# Fitting a nanobody to the helices of an anti-sigma factor antagonist

An asparagine stands out from a helix of the anti-sigma factor antagonist of *Marinactinospora thermotolerans*, offering a polar amide beside a patch of methionine, phenylalanine and leucine. This is the site our nanobody faces. Every structure and binding outcome here comes from prediction, and none from measurement.

The target sequence: MHAPCAHDAPLLVPAPVEIDMDVADEFGRHLTEAIAAGPRRVIVDMTRTVFCDSSGISAIMAAFNRIHAGGPLLCLAAPHPRVRRVLTIVGLDLLMPVHADLDEALTG

The starting nanobody: QVQLVESGGALVQPGGSLRLSCAASGFTDPILYMRWYRQAPGKEREWVAGMLVLINLPSYEDSVKGRFTISRDDARNTVYLQMNSLKPEDTAVYYCNVLSRRDYWGQGTQVTVSS

Predicted structure:
């Protein structure tokens, strides 16, 4: 089996350890840039993330809403249970895939 | 039958303010997100602001942050967009969008910012 073409490969955007108001704007800019680069998938790599507040949620939602028809699929890889619970409580899992591990997001 | 009725669009001078409203009725599935989009002549429709309904969490496009405020009246199923410090670049048809099982769109309301 051939690996996907280089432009078909997912683009990983590493998330901060704590996503709060101090870093949310910069994190959001990185997401927006990744979406604009035009991959089929953008994966927010939250494997190191242990905290995400409402400013982080707003940054993710702003990035999600900037995706046009035919644009990238935005996915979250959030293994930390408390972070994934926050994402689920606010309903993000109803809008985009939220994976418990990065390997699921990469094959997906 | 789902209905989205926008109102409040007008002609205003630069620096002025407007308040748009969108009344939503007829939904049988949960409403996930209530949004405002706009489309200027010759341009694609672009997202402006949104409200994640479960927790009333607003989010905004960078160009409108600090000038526009989205809010919601839970009792009336109505979302508002308060637009302050309006610029000519804000001229567009503004559309209400409700994301439930799928996207639902209003007919649009014209906002014109001109001297």
């Amino acid at each position: 089996m051939h690996a996907p073409c280089a432009h078909d490969a997912p683009l990983l955007v590493p998330a901060p350890v704590e996503i709060d108001m101090d870093v949310a704007d910069e994190f959001g800019r990185h997401l927006t840039e990744a979406i604009a680069a035009g991959p089929r998938r953008v994966i927010v790599d939250m494997t190191r993330t242990v905290f995400c507040d409402s400013s982080g949620i707003s940054a993710i939602m702003a990035a999600f809403n900037r995706i046009h028809a035919g644009g990238p699929l935005l996915c979250l890889a959030a293994p930390h249970p408390r972070v994934r619970r926050v994402l689920t409580i606010v309903g993000l899992d109803l809008l985009m895939p939220v994976h418990a591990d990065l390997d699921e997001a990469l094959t997906g | 039958q789902v209905q989205l009725v926008e109102s409040g669009g007008a002609l205003v001078q630069p620096g002025g303010s407007l308040r748009l409203s969108c009344a939503a009725s007829g939904f049988t599935d949960p409403i996930l997100y209530m949004r405002w989009y706009r489309q200027a002549p010759g341009k694609e429709r672009e997202w402006v602001a949104g409200m994640l309904v479960l927790i009333n969490l607003p989010s905004y496009e960078d160009s409108v942050k600090g000038r526009f405020t989205i809010s919601r009246d839970d009792a009336r199923n109505t979302v508002y967009l308060q637009m302050n410090s309006l610029k000519p670049e804000d001229t567009a048809v503004y559309y209400c969008n409700v994301l439930s099982r799928r996207d639902y769109w209003g007919q649009g309301t014209q906002v014109t910012v001109s001297s």

Numbering runs sequentially along each chain, with no antibody scheme. The asparagine is the target's Asn65, which starts out hydrogen-bonded to the binder's Tyr33 and Arg35. All mutations are in the binder, and each mutant is built on and compared with the best design so far.

## CDR1 and CDR2 against the helices

By your best estimate, does R35I/L52F strengthen, weaken or preserve binding? It weakens it greatly, by this prediction. Isoleucine cannot make the hydrogen bond from CDR1's Arg35 to the target's Asn65, and phenylalanine adds bulk where CDR2's Leu52 touches the target's Val90. No reliable pose emerges, and either mutation could be responsible.

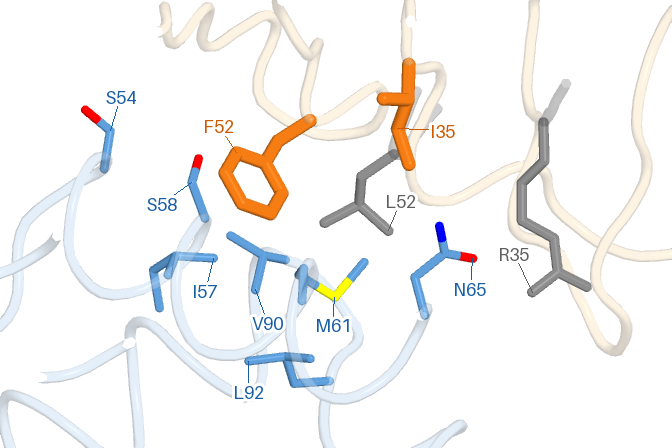
R35I/L52F near the target's Met61, Asn65 and Val90, with old side chains gray, new ones orange and target residues blue. In every panel, a dashed line is a polar contact in that particular model; the text goes by what most predictions agree on, which may be fewer bonds.

Is L57S predicted to strengthen or weaken binding? It is predicted to weaken it sharply. Leu57 in CDR2 rests against the target's Ile57. Small, polar serine probably leaves that hydrophobic side chain uncovered, and the complex is no longer modelled with confidence.

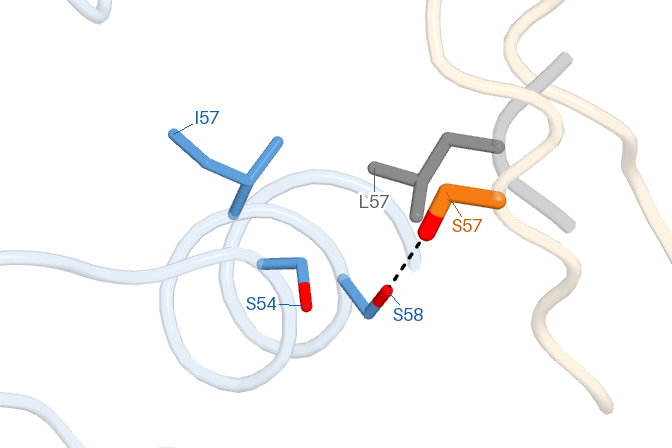
L57S beside the target's Ser54, Ile57 and Ser58.

Would the nanobody bind better or worse after L52Y/L54P? Much worse, the prediction suggests. Both CDR2 leucines lie against the target's Val90. Tyrosine brings a large ring and a hydroxyl to this greasy spot, while proline restricts the loop's backbone. Without a dependable pose, their effects cannot be separated.

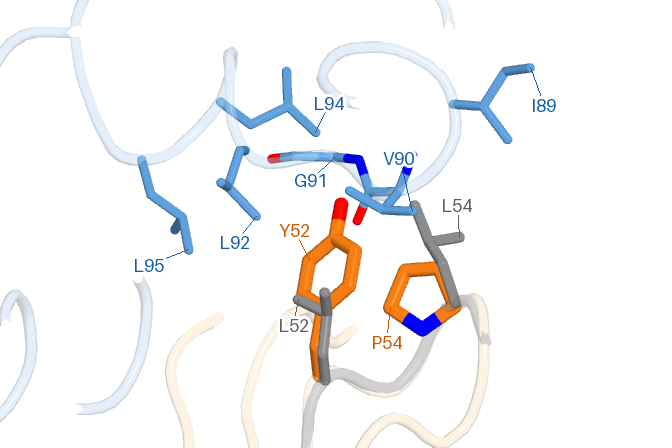
L52Y/L54P laid onto the earlier pose, near the target's Ile89, Val90 and Leu92.

Is predicted binding diminished in the P58I mutant? Yes, severely. The binder's Pro58 makes a backbone hydrogen bond to the target's Ser58. Isoleucine has the same backbone carbonyl, so the missing proline ring, which may hold CDR2 in shape, is a likelier cause. No convincing pose is available to check this.

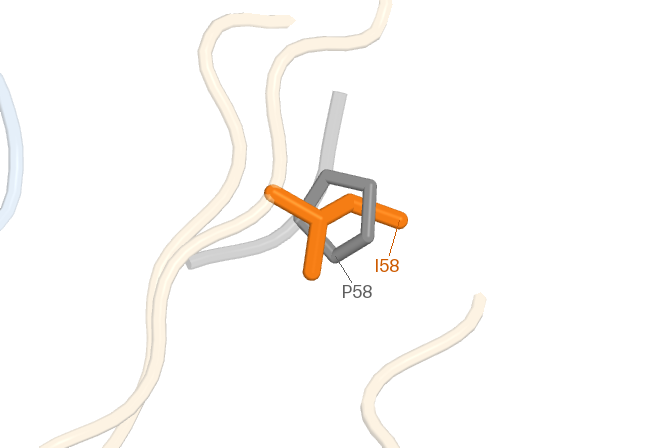
P58I laid onto the earlier pose, with no target residue close enough to draw.

## Around the target's Met61 and Phe64

Does S59V/L99I strengthen, weaken or preserve binding? It strengthens it, by this estimate. In CDR2, Ser59 touches only the target's Ser58, whereas valine also reaches Met61 and Ala62. In CDR3, isoleucine keeps Leu99's contact with the target's Leu95 and adds Phe64.

The binder's Tyr33 also gains the target's Phe64, and its Leu52 gains Met61, although Pro58 loses its backbone hydrogen bond. Broader hydrophobic contact plausibly outweighs that loss, but this mutant cannot divide the credit. Both mutations are carried forward.

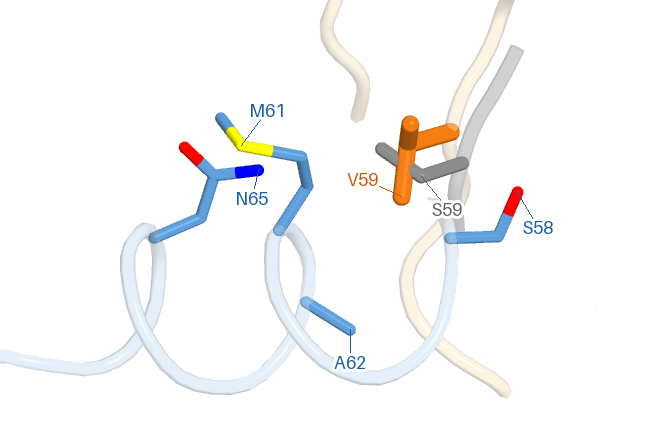
S59V, from S59V/L99I, beside the target's Ser58, Met61, Ala62 and Asn65.

Is Y33Q expected to strengthen or weaken binding? It is expected to weaken it greatly. Tyr33 in CDR1 lies across the target's Met61, Phe64, Asn65 and Leu95, and hydrogen-bonds to Asn65. Glutamine can form hydrogen bonds too, yet no credible pose results, which suggests that the ring's nonpolar surface is what it fails to replace.

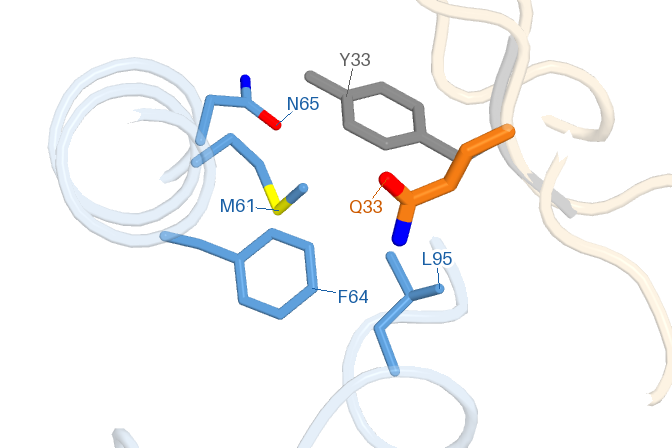
Y33Q laid onto the earlier pose, with the target's Met61, Phe64, Asn65 and Leu95.

Would binding be better or worse after L32E? Far worse, as modelled. Leu32 in CDR1 nestles against the target's Leu94 and Leu95. Glutamate would have to shed water beside these leucines with nothing to offset its charge, which may be why the binder cannot be placed with confidence.

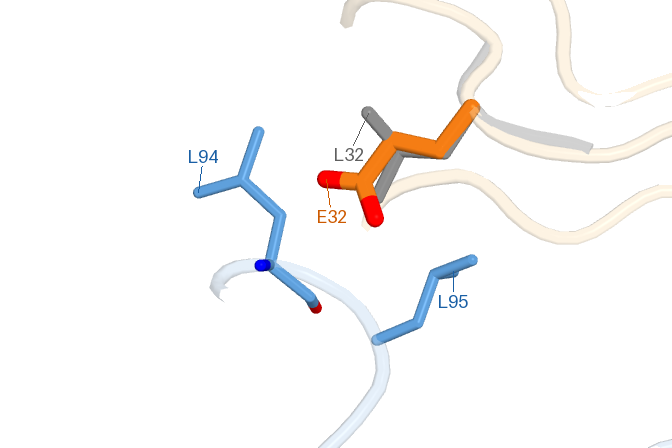
L32E laid onto the earlier pose, beside the target's Leu94 and Leu95.

## The target's Asn65 and the CDR3 loop

Is computed binding diminished by R35M? Yes, greatly. Methionine is long and flexible like arginine, but it lacks both the charge and the donor groups that bond to the target's Asn65. The pose becomes uncertain, suggesting that length alone is not enough at this CDR1 position.

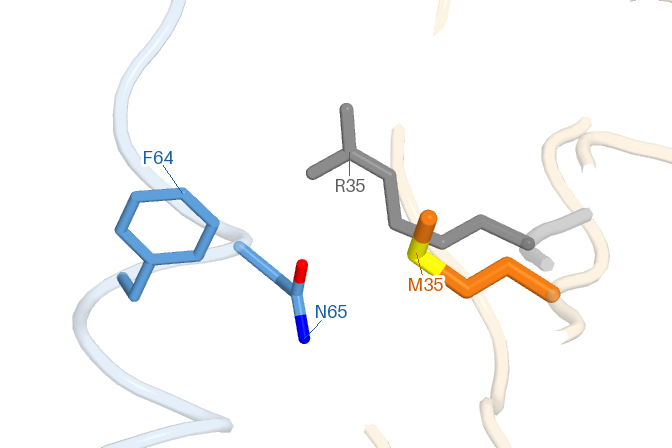
R35M near the target's Phe64 and Asn65.

What is your estimate for D103E: stronger, weaker or unchanged binding? Stronger, by this estimate. The mutation lengthens an acidic CDR3 side chain by one carbon. Neither version touches the target consistently, so the contacts do not explain the gain. D103E joins the best design so far.

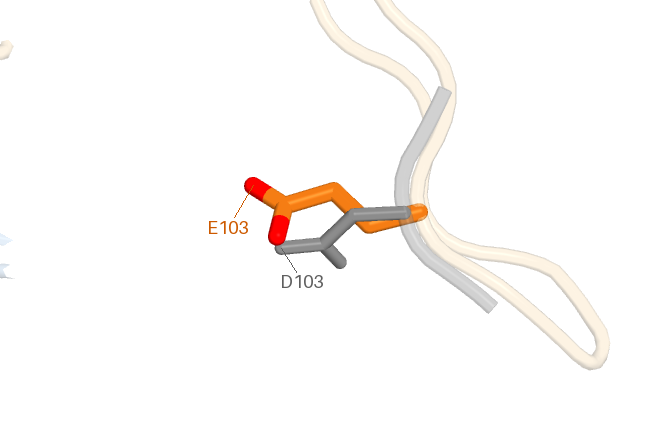
D103E, with no target residue close enough to draw.

Is I99L predicted to strengthen or weaken binding? It is predicted to weaken it. Ile99 in CDR3 meets the target's Phe64 and Leu95, while the restored leucine keeps only Phe64. The binder's Tyr33 also loses the target's Phe64, and its Leu52 loses Leu92. This reversal isolates one of the earlier paired mutations: isoleucine, branching closer to the backbone, seems to fit this cluster better, and it stays.

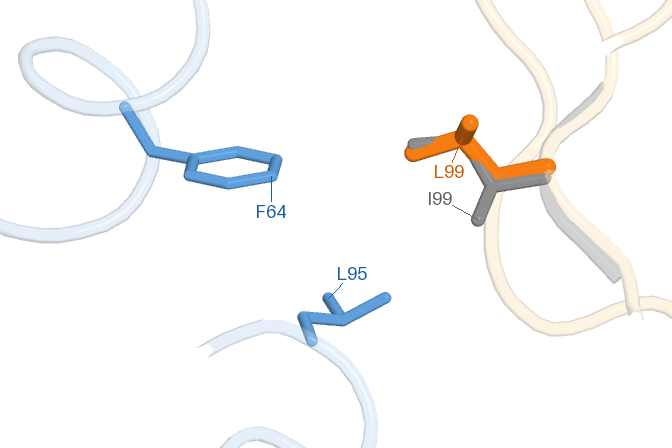
I99L beside the target's Phe64 and Leu95.

Would the nanobody bind better or worse with R35E? Much worse, according to the prediction. Glutamate reverses the charge of CDR1's Arg35 and cannot donate a hydrogen bond to the target's Asn65. No trustworthy pose is found. Together with the methionine result, this points to a need for arginine's donor groups, its positive charge or both.

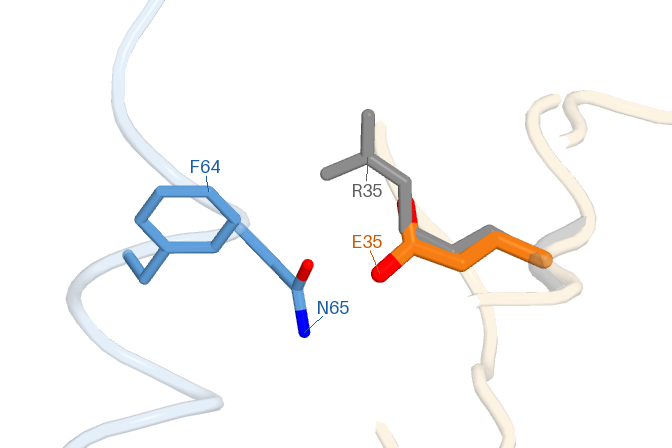
R35E laid onto the earlier pose, near the target's Phe64 and Asn65.

## Along CDR2

Is modelled binding diminished in the L52V mutant? Yes, drastically. The binder's Leu52 now spans the target's Met61 and Leu92. Valine is also hydrophobic, but it is shorter and may fail to bridge them or to support the loop. The complex has no well-defined pose.

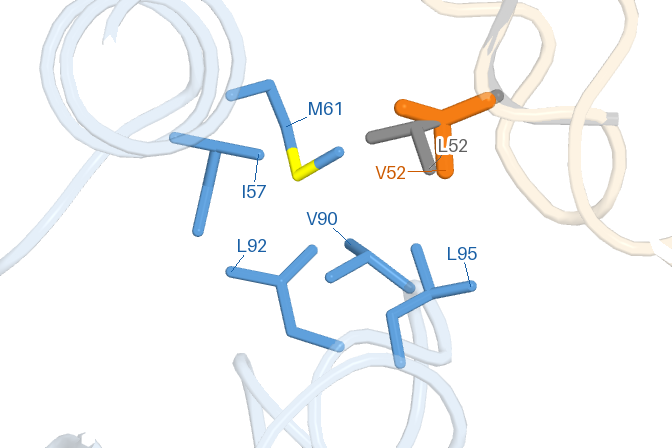
L52V laid onto the earlier pose, among the target's Ile57, Met61, Val90, Leu92 and Leu95.

Does V59R strengthen, weaken or preserve binding? It weakens it greatly, by this estimate. The binder's Val59 sits against the target's Ser58, Met61 and Ala62. With arginine, the nanobody adopts a different pose in which this residue meets the target's Ala69 instead. A long, charged side chain probably cannot fit where valine does.

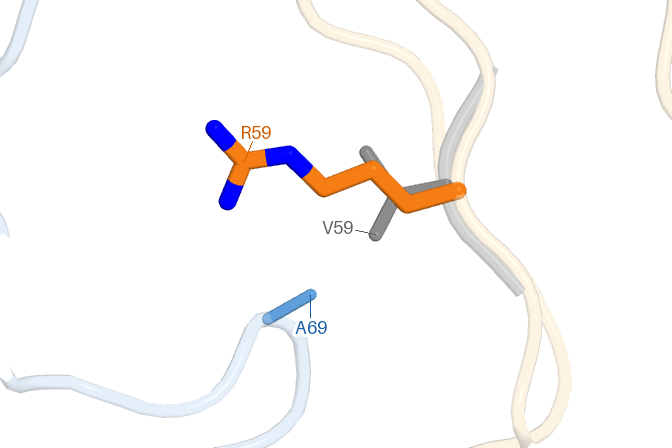
V59R near the target's Ala69, with the old binder laid onto the new pose.

Is I55L expected to strengthen or weaken binding? It is expected to weaken it. Both side chains touch the target's Val90, so the visible differences lie elsewhere. The binder's framework Trp47 gains the target's Arg66, but its Leu32 loses Leu95, and its Tyr33 and Ile99 lose Phe64. The altered branching may shift the nanobody enough to loosen that hydrophobic cluster.

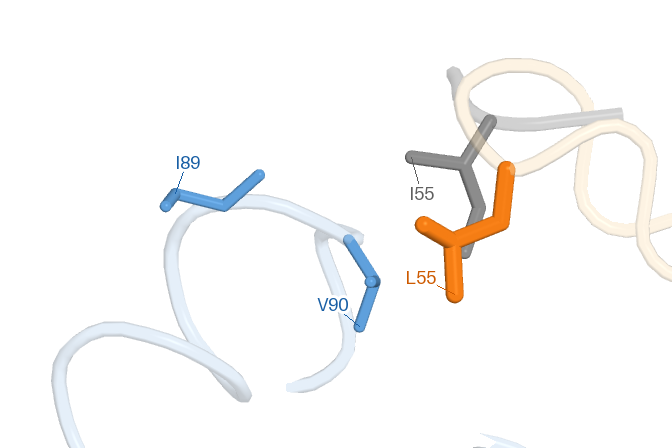
I55L beside the target's Ile89 and Val90.

Would binding be better or worse after L57W? Better, as predicted. The binder's Leu57 touches the target's Ser54 and Ile57, and tryptophan keeps both while extending to Val90. The framework's Tyr37 also gains a hydrogen bond to the backbone of the target's Asn65, although the binder's Leu52 loses Leu92 and its Val59 loses Ala62.

Taken with the serine result, this suggests that position 57 benefits from a broad nonpolar surface. L57W is carried forward.

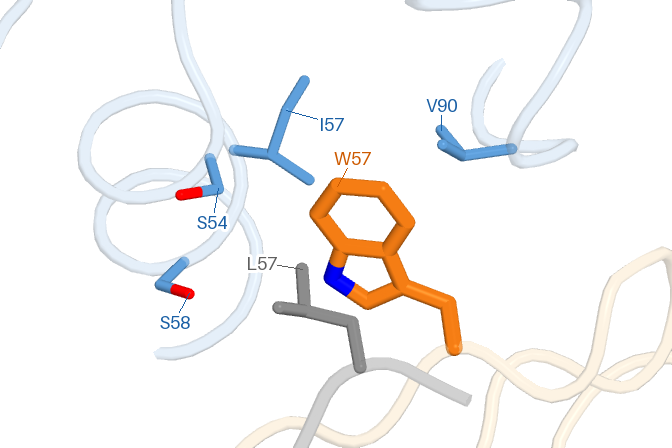
L57W against the target's Ser54, Ile57, Ser58 and Val90.

## The hydrophobic patch facing CDR1 and CDR2

Is predicted binding diminished by Y33G/L52P? Yes, by a wide margin. Glycine removes the CDR1 ring that covers the target's Met61, Phe64, Asn65 and Leu95. Proline replaces the CDR2 leucine that now touches Met61 and Leu95, and constrains the backbone. No reliable pose remains, and either change might be enough to cause that.

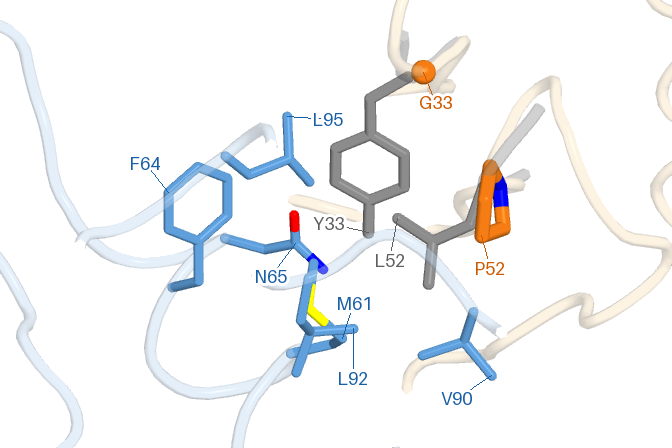
Y33G/L52P laid onto the earlier pose, near the target's Met61, Phe64, Asn65 and Leu95.

Does Y33M strengthen, weaken or preserve binding? It roughly preserves it, by this estimate. Methionine keeps the tyrosine's contacts with the target's Phe64 and Leu95 but gives up Met61 and Asn65, including the hydrogen bond. Meanwhile the binder's Leu52 gains the target's Val90, and its Trp57 touches Met61 and hydrogen-bonds to Ser58.

These gains may compensate. Set beside the glutamine result, this suggests that hydrophobic bulk matters more at position 33 than hydrogen bonding. With no clear advantage to methionine, Tyr33 stays.

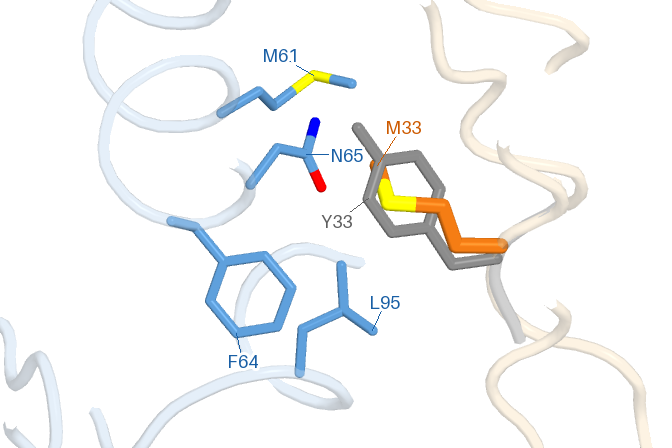
Y33M beside the target's Met61, Phe64, Asn65 and Leu95.

Is L54V predicted to strengthen or weaken binding? It is predicted to weaken it. Leu54 in CDR2 only grazes the target's Thr88, Ile89, Val90, Gly91 and Leu94, and the shorter valine brushes all but Thr88. So small a difference in contacts does not clearly explain the loss. Leu54 is retained.

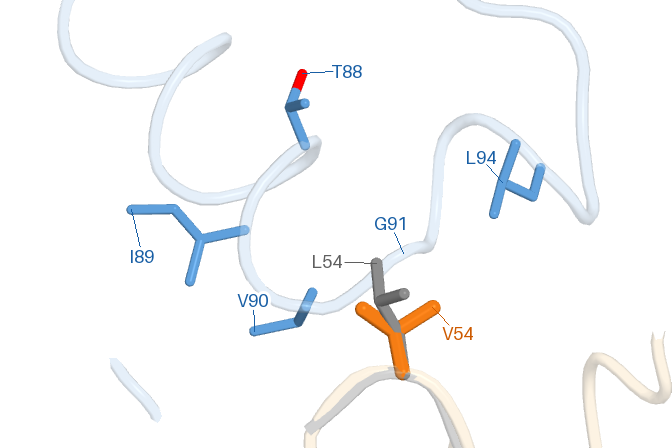
L54V near the target's Thr88, Ile89, Val90, Gly91 and Leu94.

## What this target wants

The best design overall carries L57W/S59V/L99I/D103E. It is predicted to bind far better than the starting nanobody, with moderate confidence in the modelled interface.

Its sequence: QVQLVESGGALVQPGGSLRLSCAASGFTDPILYMRWYRQAPGKEREWVAGMLVLINWPVYEDSVKGRFTISRDDARNTVYLQMNSLKPEDTAVYYCNVISRREYWGQGTQVTVSS

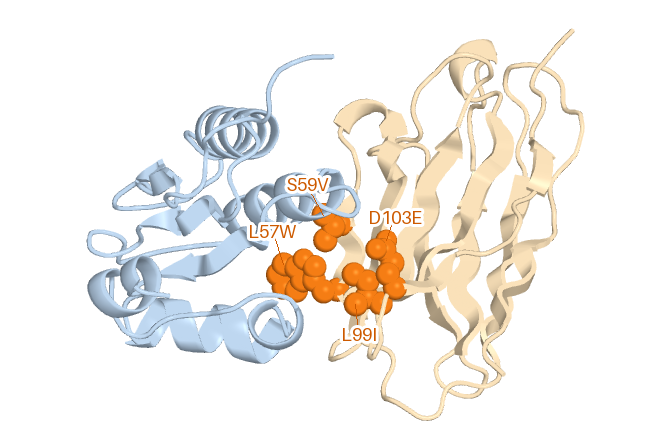
The whole final complex, with the target pale blue, the binder pale orange and the side chains that differ from the start as orange spheres.

The predictions favor well-fitted hydrophobic cover for the target's helices. The binder's Leu32, Tyr33, Leu52 and Ile99 together cover the target's Met61, Phe64, Leu94 and Leu95, and methionine can stand in at position 33. In CDR2, the predictions favor tryptophan at 57 against the target's Ile57 and Val90, isoleucine at 55 against Ile89 and Val90, and a compact residue such as valine at 59. They also favor Leu54, Pro58 and Glu103 in the binder, for reasons the contacts leave open.

On the polar side, they favor keeping the binder's Arg35 as a partner for the target's Asn65. The framework's Tyr37 and Trp47 also meet that asparagine, and its Glu61 forms a salt bridge with the target's Arg66, though these positions are untested.

The predictions argue against glutamate at binder position 32, glutamine at 33, serine at 57, arginine at 59 and replacing Arg35. Even swaps among leucine, isoleucine and valine can lower predicted binding, so match the shape of each hydrophobic side chain as well as its chemistry.